Scientist: The target is a DUF2917 domain-containing protein from Burkholderiales.

Target sequence: MTSNQPFELPPGQALRLPTRPQALLQVLRGRVWLTCAGDLDDHFLSAGQQWPLGAAGVVIEADGPTPVQLRVAAQTGGRAEPVVPAAALSR

Starting minibinder: QSYEIITREQTERFIEAVKREAGEEFRGAKTKEEMLAVFDKVAEKHGVMPAVAAHPMKYYLRFILPQ

Co-folded model of the target and the binder:
């Protein structure tokens, strides 16, 4: 786990990832549907996008019929910026 | 550090529990915020973490309600 090994999440199940300081969820292939605590918005991440796990744990699920490939990687310095789709921007 | 797998069956079973146990509040919720509050109340009763509660609510709205 701490070796940054990729893993697959098949469709039809969700995975709870606990809070992990200085870690990023990275999407390597496919698209993932992500939910945080109290989260009213849909968050979708595609290949090349990432989500910080340091503030809160998340629940993720493959979006669509295809397994997604993921990795939990250590965050390094100021390089880790979350990618927010323009349509998702709000107050 | 372990990841928890949540099956679709568990998600759907929790949604049915919300319908059964919160009935009137579930039927009366008019916003996502109100619906999440209903799901959170039932989740807390069952010892389910908040991120887990929000996921079945969003799953219900996306895949079950539109039917």
């Amino acid at each position: 786990m701490t070796s940054n090994q990729p893993f697959e999440l098949p469709p039809g199940q969700a995975l709870r990832l606990p809070t992990r300081p200085q870690a990023l969820l990275q999407v390597l292939r496919g698209r993932v549907w992500l939910t945080c605590a109290g989260d009213l918005d849909d968050h979708f991440l595609s290949a090349g996008q990432q989500w910080p796990l340091g503030a809160a744990g998340v629940v993720i699920e493959a979006d669509g019929p295809t397994p997604v490939q993921l990795r939990v990687a250590a965050q390094t310095g100021g390089r880790a910026e979350p990618v927010v789709p323009a349509a998702a921007l709000s107050r | 550090q372990s990841y928890e797998i949540i099956t679709r069956e568990q998600t759907e079973r929790f949604i049915e529990a919300v319908k059964r146990e919160a009935g009137e509040e579930f039927r009366g919720a008019k916003t996502k915020e109100e619906m999440l509050a209903v799901f959170d109340k039932v989740a807390e009763k069952h010892g389910v973490m908040p991120a887990v509660a929000a996921h079945p609510m969003k799953y219900y709205l996306r895949f079950i309600l539109p039917q």

Colleague: All structures and binding effects here are computed rather than measured, and could be mistaken.

Scientist: Round one changes the binder with P50I and R62Q. P50 grazes target A37, while R62 lies against target W33 and F44 and pairs with D63. Which way does binding go?

Colleague: Sharply downward, by prediction. No reliable complex emerges, so losing arginine's salt bridge is only one possible cause.

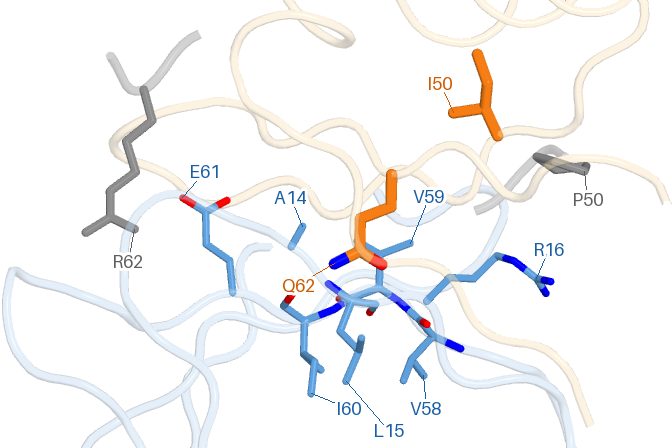
R62Q and P50I overlaid on the starting pose, with target A14–R16 and V58–E61; old side chains are gray, new ones orange and target residues blue. Dashes in these pictures mark polar contacts in a single prediction; only those that persist from model to model count as bonds in the text.

Scientist: Round two makes A51D and H55Y. A51 touches target A37; H55 contacts target T35 and V59 and hydrogen-bonds to E61. Would binding suffer?

Colleague: No, predicted binding improves, making this the running best. D51 forms a salt bridge with target R16. Y55 keeps histidine's contacts, and its larger ring also reaches target A14 and W33. Either change could help.

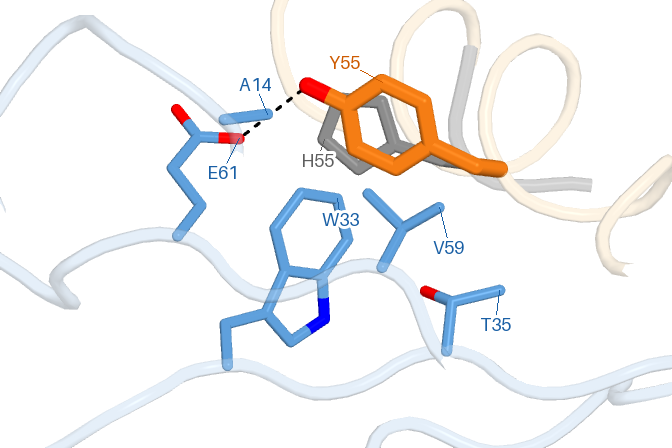
H55Y with target A14, W33, T35, V59 and E61.

Scientist: Rate round three, S2R and K58R. S2 has no regular partner. K58 touches target W33, hydrogen-bonds to T35 and the L34 and D41 backbones, and pairs with D39.

Colleague: Harmful, most likely, so we drop both. R2 skims target P18. R58 switches to target D42 and the L40 backbone, leaving W33; its broader tip may fit less well.

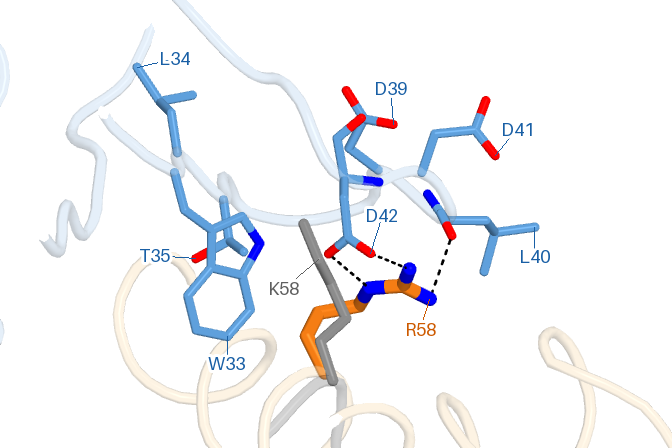
K58R with target W33–T35 and D39–D42.

Scientist: Round four tries E4Q, K58N and F63Y. E4 has backbone hydrogen bonds and a salt bridge to target R16, K58 sits as before, and F63 touches target W33. A better binder?

Colleague: Probably not; it looks unchanged, so the running best stands. Q4 keeps the backbone pairing, N58 hydrogen-bonds to target L40 and D42, and Y63 still meets W33. The charges at 4 and 58 seem dispensable.

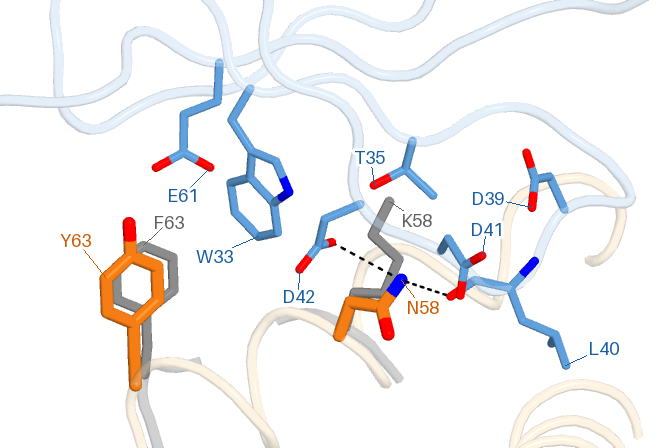
K58N and F63Y with target W33, T35, D39–D42 and E61.

Scientist: Round five is L36S and R62I. L36 rests against target G38 and L40; R62 contacts target W33 and D63. Would this hurt the grip?

Colleague: Yes, the predicted weakening is large. S36 hardly reaches target L40, and I62 keeps W33 but cannot pair with D63. Both losses may count.

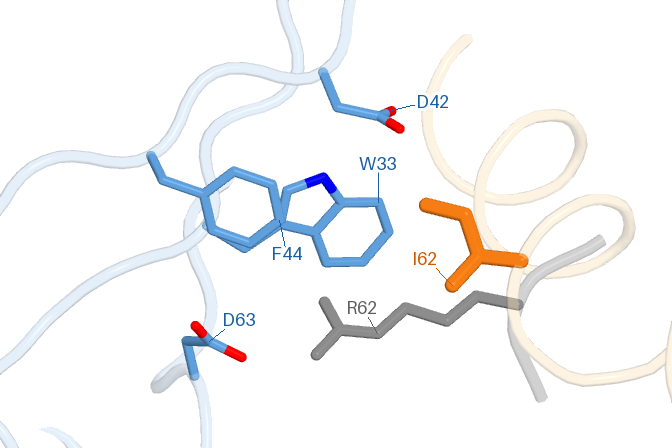
R62I with target W33, D42, F44 and D63.

Scientist: Round six brings Y3W, R8S and R62D. Y3 nestles among target F7, L15, L17 and V72, R8 brushes target G12, and R62 pairs with target D63. Up or down?

Colleague: Far down, in the prediction, with no trustworthy arrangement to inspect. Tryptophan might crowd its site, or aspartate might repel target D63.

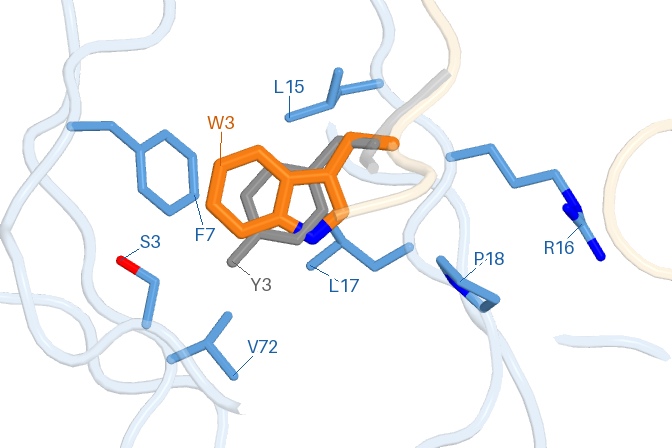
Y3W with target S3, F7, L15–P18 and V72.

Scientist: Round seven makes S2E, V52W and Y55R. S2 is free, V52 touches target V59, and Y55 covers target A14, W33, T35 and V59 while bonding to E61. Does binding suffer?

Colleague: Yes, it is expected to. E2 grazes target R16 and P18, and W52 finds no lasting partner. R55 gains hydrogen bonds and a salt bridge to target E61 but leaves A14. Polar bonds may not compensate for losing a ring here.

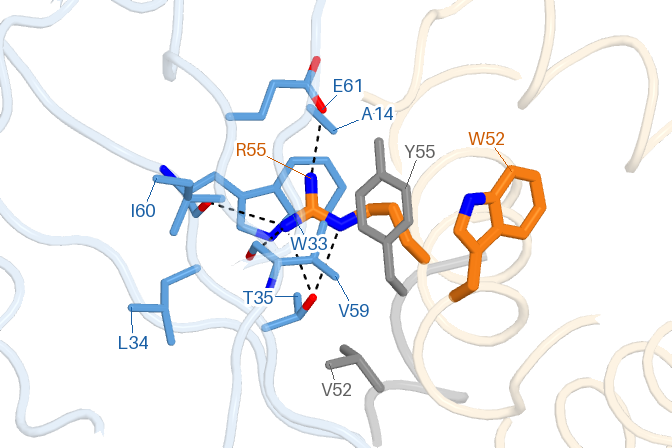
Y55R and V52W with target A14, W33–T35 and V59–E61.

Scientist: How do you rate round eight, V48I and A54I? V48 has no consistent target contact, and A54 touches target D39.

Colleague: Beneficial, most likely, and both join the running best. I48 stays clear, while I54 reaches target T35, D39 and L40, plausibly filling a gap. The gain comes despite binder D51 losing its salt bridge.

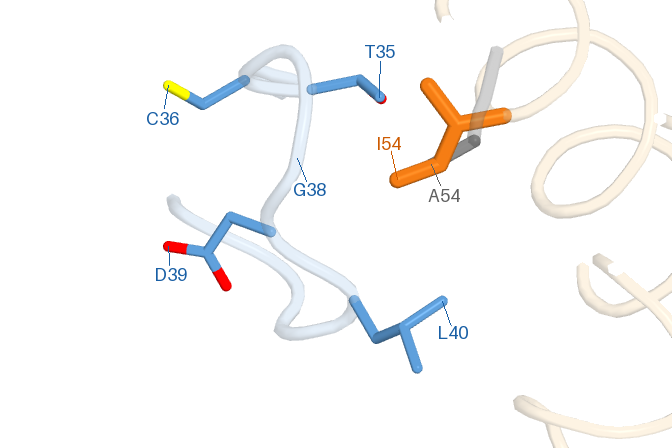
A54I with target T35, C36 and G38–L40.

Scientist: Round nine has E4K and I6L. E4 pairs with target R16. I6 bonds to target A14's backbone and contacts A14, R16 and V59. Any better?

Colleague: Probably not; it looks far worse, and the model cannot place the binder convincingly. Lysine could repel target R16, and leucine suits a strand less than beta-branched isoleucine.

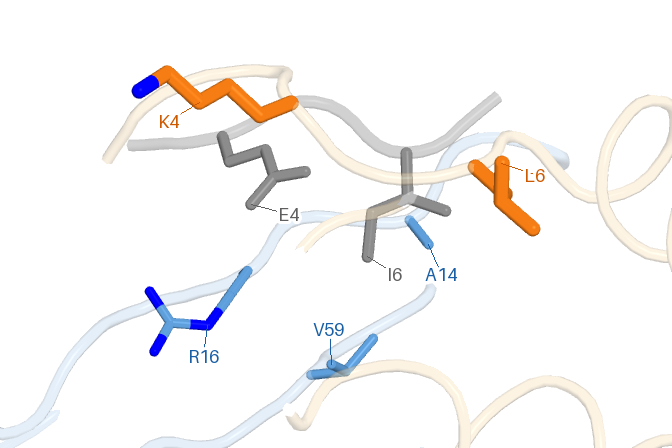
I6L and E4K with target A14, R16 and V59.

Scientist: Round ten tries Q1H, D51A and K58H. Q1 skims target P18 and D51 touches target A37. K58 now contacts target W33, pairs with D42 and bonds to the L40 and D41 backbones. Is the grip hurt?

Colleague: No, predicted binding holds steady, and we keep the running best. H1 meets target R20, A51 retains A37, and H58 lies against T35, D41 and D42, still bonding to L40. The exchanges may balance out.

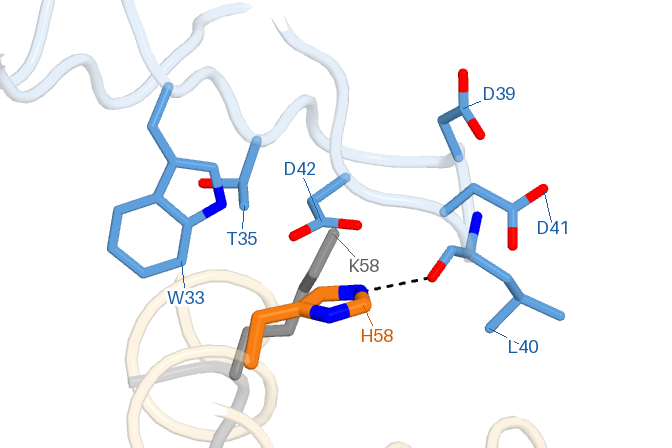
K58H with target W33, T35 and D39–D42.

Scientist: Round eleven is V52W and R62K. V52 now touches target R16; R62 contacts target W33, F44 and D63. Where does that push binding?

Colleague: Downward, as modelled. W52 adds target V58 and V59, but K62 keeps only W33. Positive charge alone may not replace arginine's reach and flat tip, though tryptophan could share the blame.

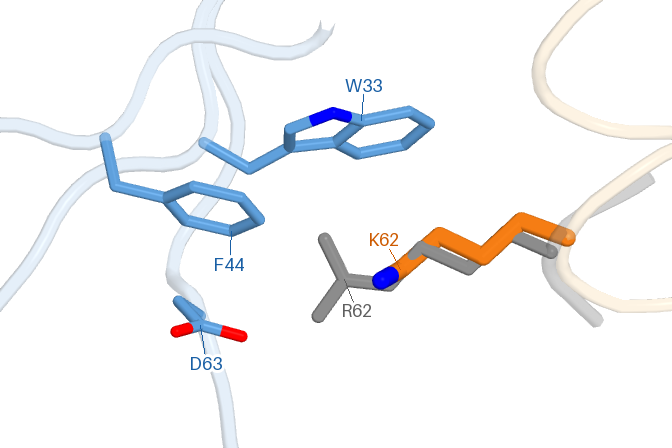
R62K with target W33, F44 and D63.

Scientist: Round twelve makes V52L and M57Q. V52 lies against target R16, and M57 brushes target L40. Would binding suffer?

Colleague: Yes, badly, by prediction. Both replacements keep those contacts, so the interface offers little explanation.

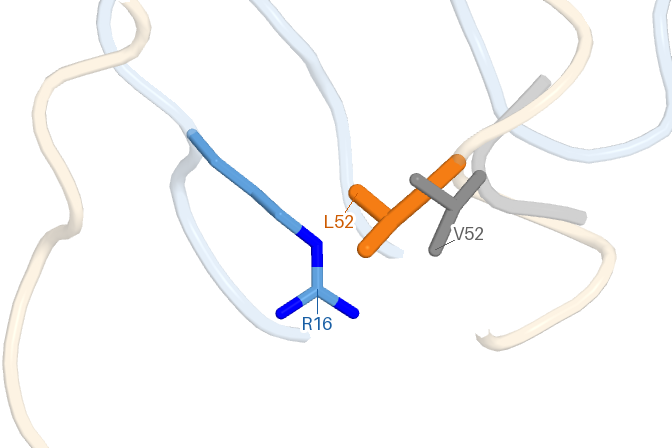
V52L with target R16.

Scientist: Rate round thirteen: Q1I, Y55E and M57L. Q1 and M57 graze target P18 and L40 respectively, and Y55 spans target A14, W33, T35, V59 and E61.

Colleague: Very harmful, most likely. I1 gains target F7 and V72, and L57 still grazes L40. E55 retains only target V59 and puts negative charge beside E61, a plausible cause.

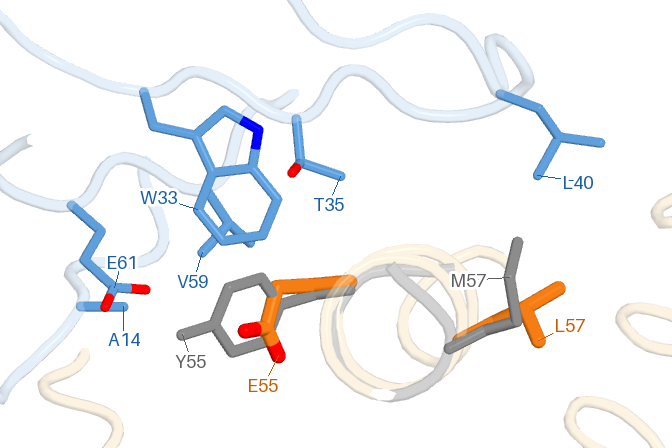
Y55E and M57L with target A14, W33, T35, L40, V59 and E61.

Scientist: Round fourteen brings I6M, R8K and E33R. I6 contacts target A14, R16 and V59, R8 skims target G12, and E33 rests on target L40. An improvement?

Colleague: Probably not; it looks much worse. M6 keeps its partners, K8 bonds to target G12's backbone, and R33 only grazes L40. These modest shifts don't explain the drop.

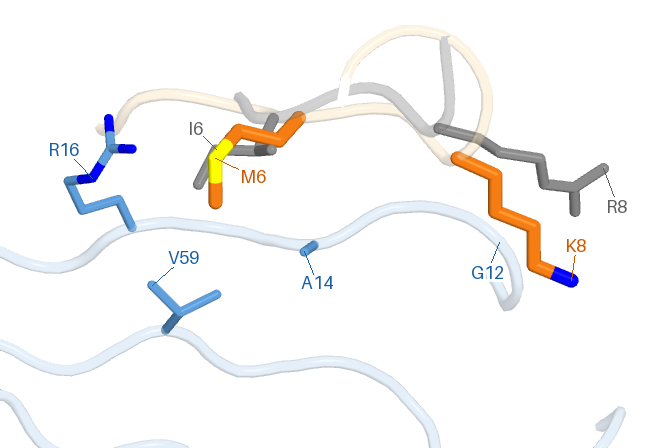
I6M and R8K with target G12, A14, R16 and V59.

Scientist: Round fifteen tries E33K, P56Y and K58H. E33 touches target L40, P56 has no regular partner, and K58 engages target W33 and L40–D42. Would the grip weaken?

Colleague: No, it is predicted to improve greatly, giving a new running best. K33 keeps target L40, Y56 stays off the target, and H58 contacts W33, T35, D41 and D42 while bonding to L40. Binder K32 and D51 gain salt bridges to target D41 and R16. Lysine may suit the acidic loop, and replacing proline may steady the helix. K58H also appeared in a neutral round, so no single change earns the credit.

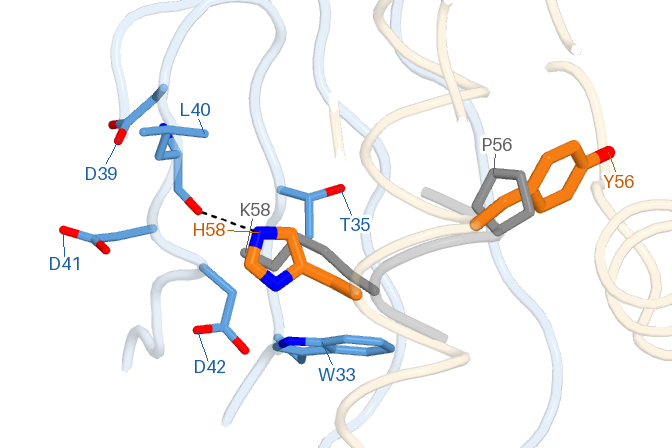
K58H and P56Y with target W33, T35 and D39–D42.

Scientist: Round sixteen is E4K and R62E. E4 pairs with target R16, and R62 with target D63 beside W33 and F44. Which direction?

Colleague: Downward, the model says. K4 keeps only the backbone pairing, while E62 leaves the aromatics and sits near negative target D42. Both reversals probably cost attraction.

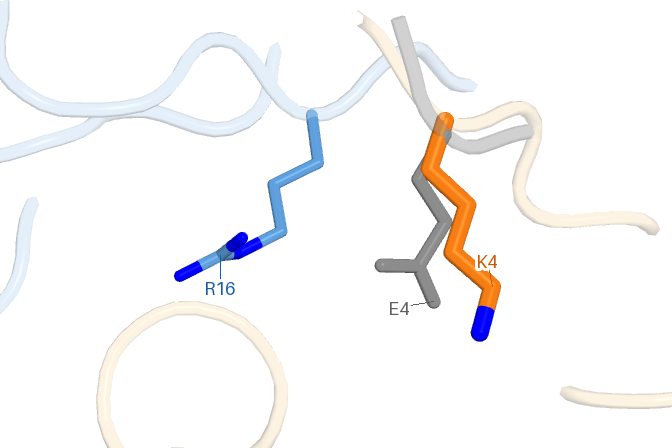
E4K with target R16.

Scientist: Round seventeen makes I6D, D51W and V52D. I6 contacts target A14 and V59, D51 meets target R16 and G57, and V52 touches R16 too. Does binding suffer?

Colleague: Yes, severely in the prediction, with no dependable complex. Putting charges in place of two hydrophobic contacts may be costly, as may tryptophan's bulk.

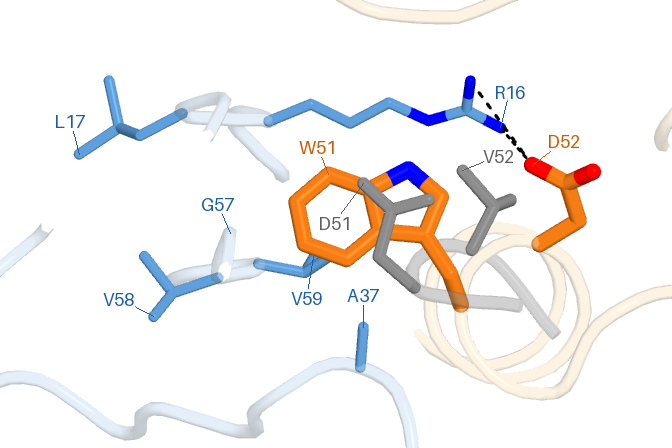
D51W and V52D with target R16, L17, A37 and G57–V59.

Scientist: Rate round eighteen, E4Y and D51E. Both original residues form salt bridges with target R16.

Colleague: Neutral, most likely, so neither is kept. Y4 lies against target R16 and preserves the backbone pairing. E51 keeps its bridge and touches target A37 and G57–V59, perhaps offsetting the bridge lost at 4.

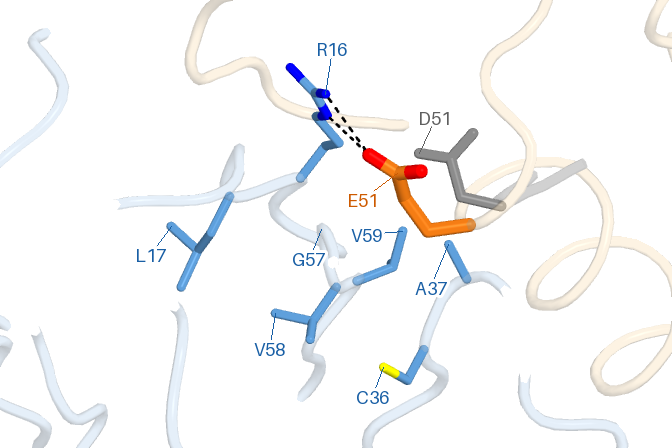
D51E with target R16, L17, C36, A37 and G57–V59.

Scientist: Which design is best overall?

Colleague: Round fifteen's, carrying E33K, V48I, A51D, A54I, H55Y, P56Y and K58H. It is predicted to bind far better than the start, with a confidently modelled interface.

Final sequence: QSYEIITREQTERFIEAVKREAGEEFRGAKTKKEMLAVFDKVAEKHGIMPDVAIYYMHYYLRFILPQ

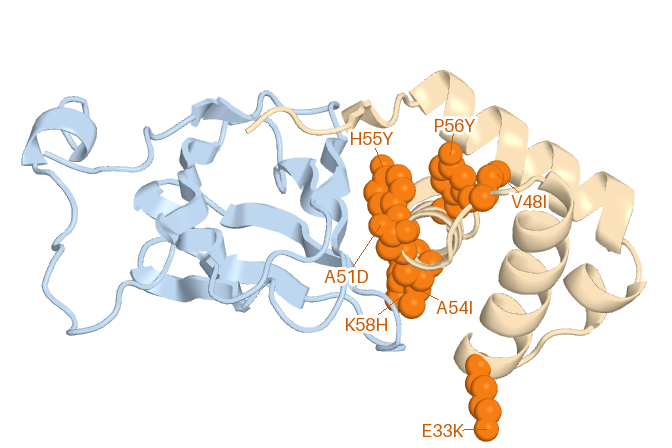
The final complex, with the target pale blue, the binder pale orange and changed side chains as orange spheres.

Scientist: What does this target want from a binder?

Colleague: The predictions favor a strand pairing with target A14 and R16, with binder Y3 against target F7, L15 and L17 and isoleucine at 6. On the helix, they favor tyrosine at 55 over target W33 and V59, bonding to E61, and arginine at 62 between target W33, F44 and D63. Near the target's acidic D39–D42 loop, they favor binder L36, I54, H58 and lysines at 32 and 33. Positions 4, 51 and 58 tolerate some variety.

They disfavor lysine at 4 facing target R16, acids at 55 or 62, and replacing binder I6, V52, M57 or R62. Changes always came in groups, so each preference remains an inference.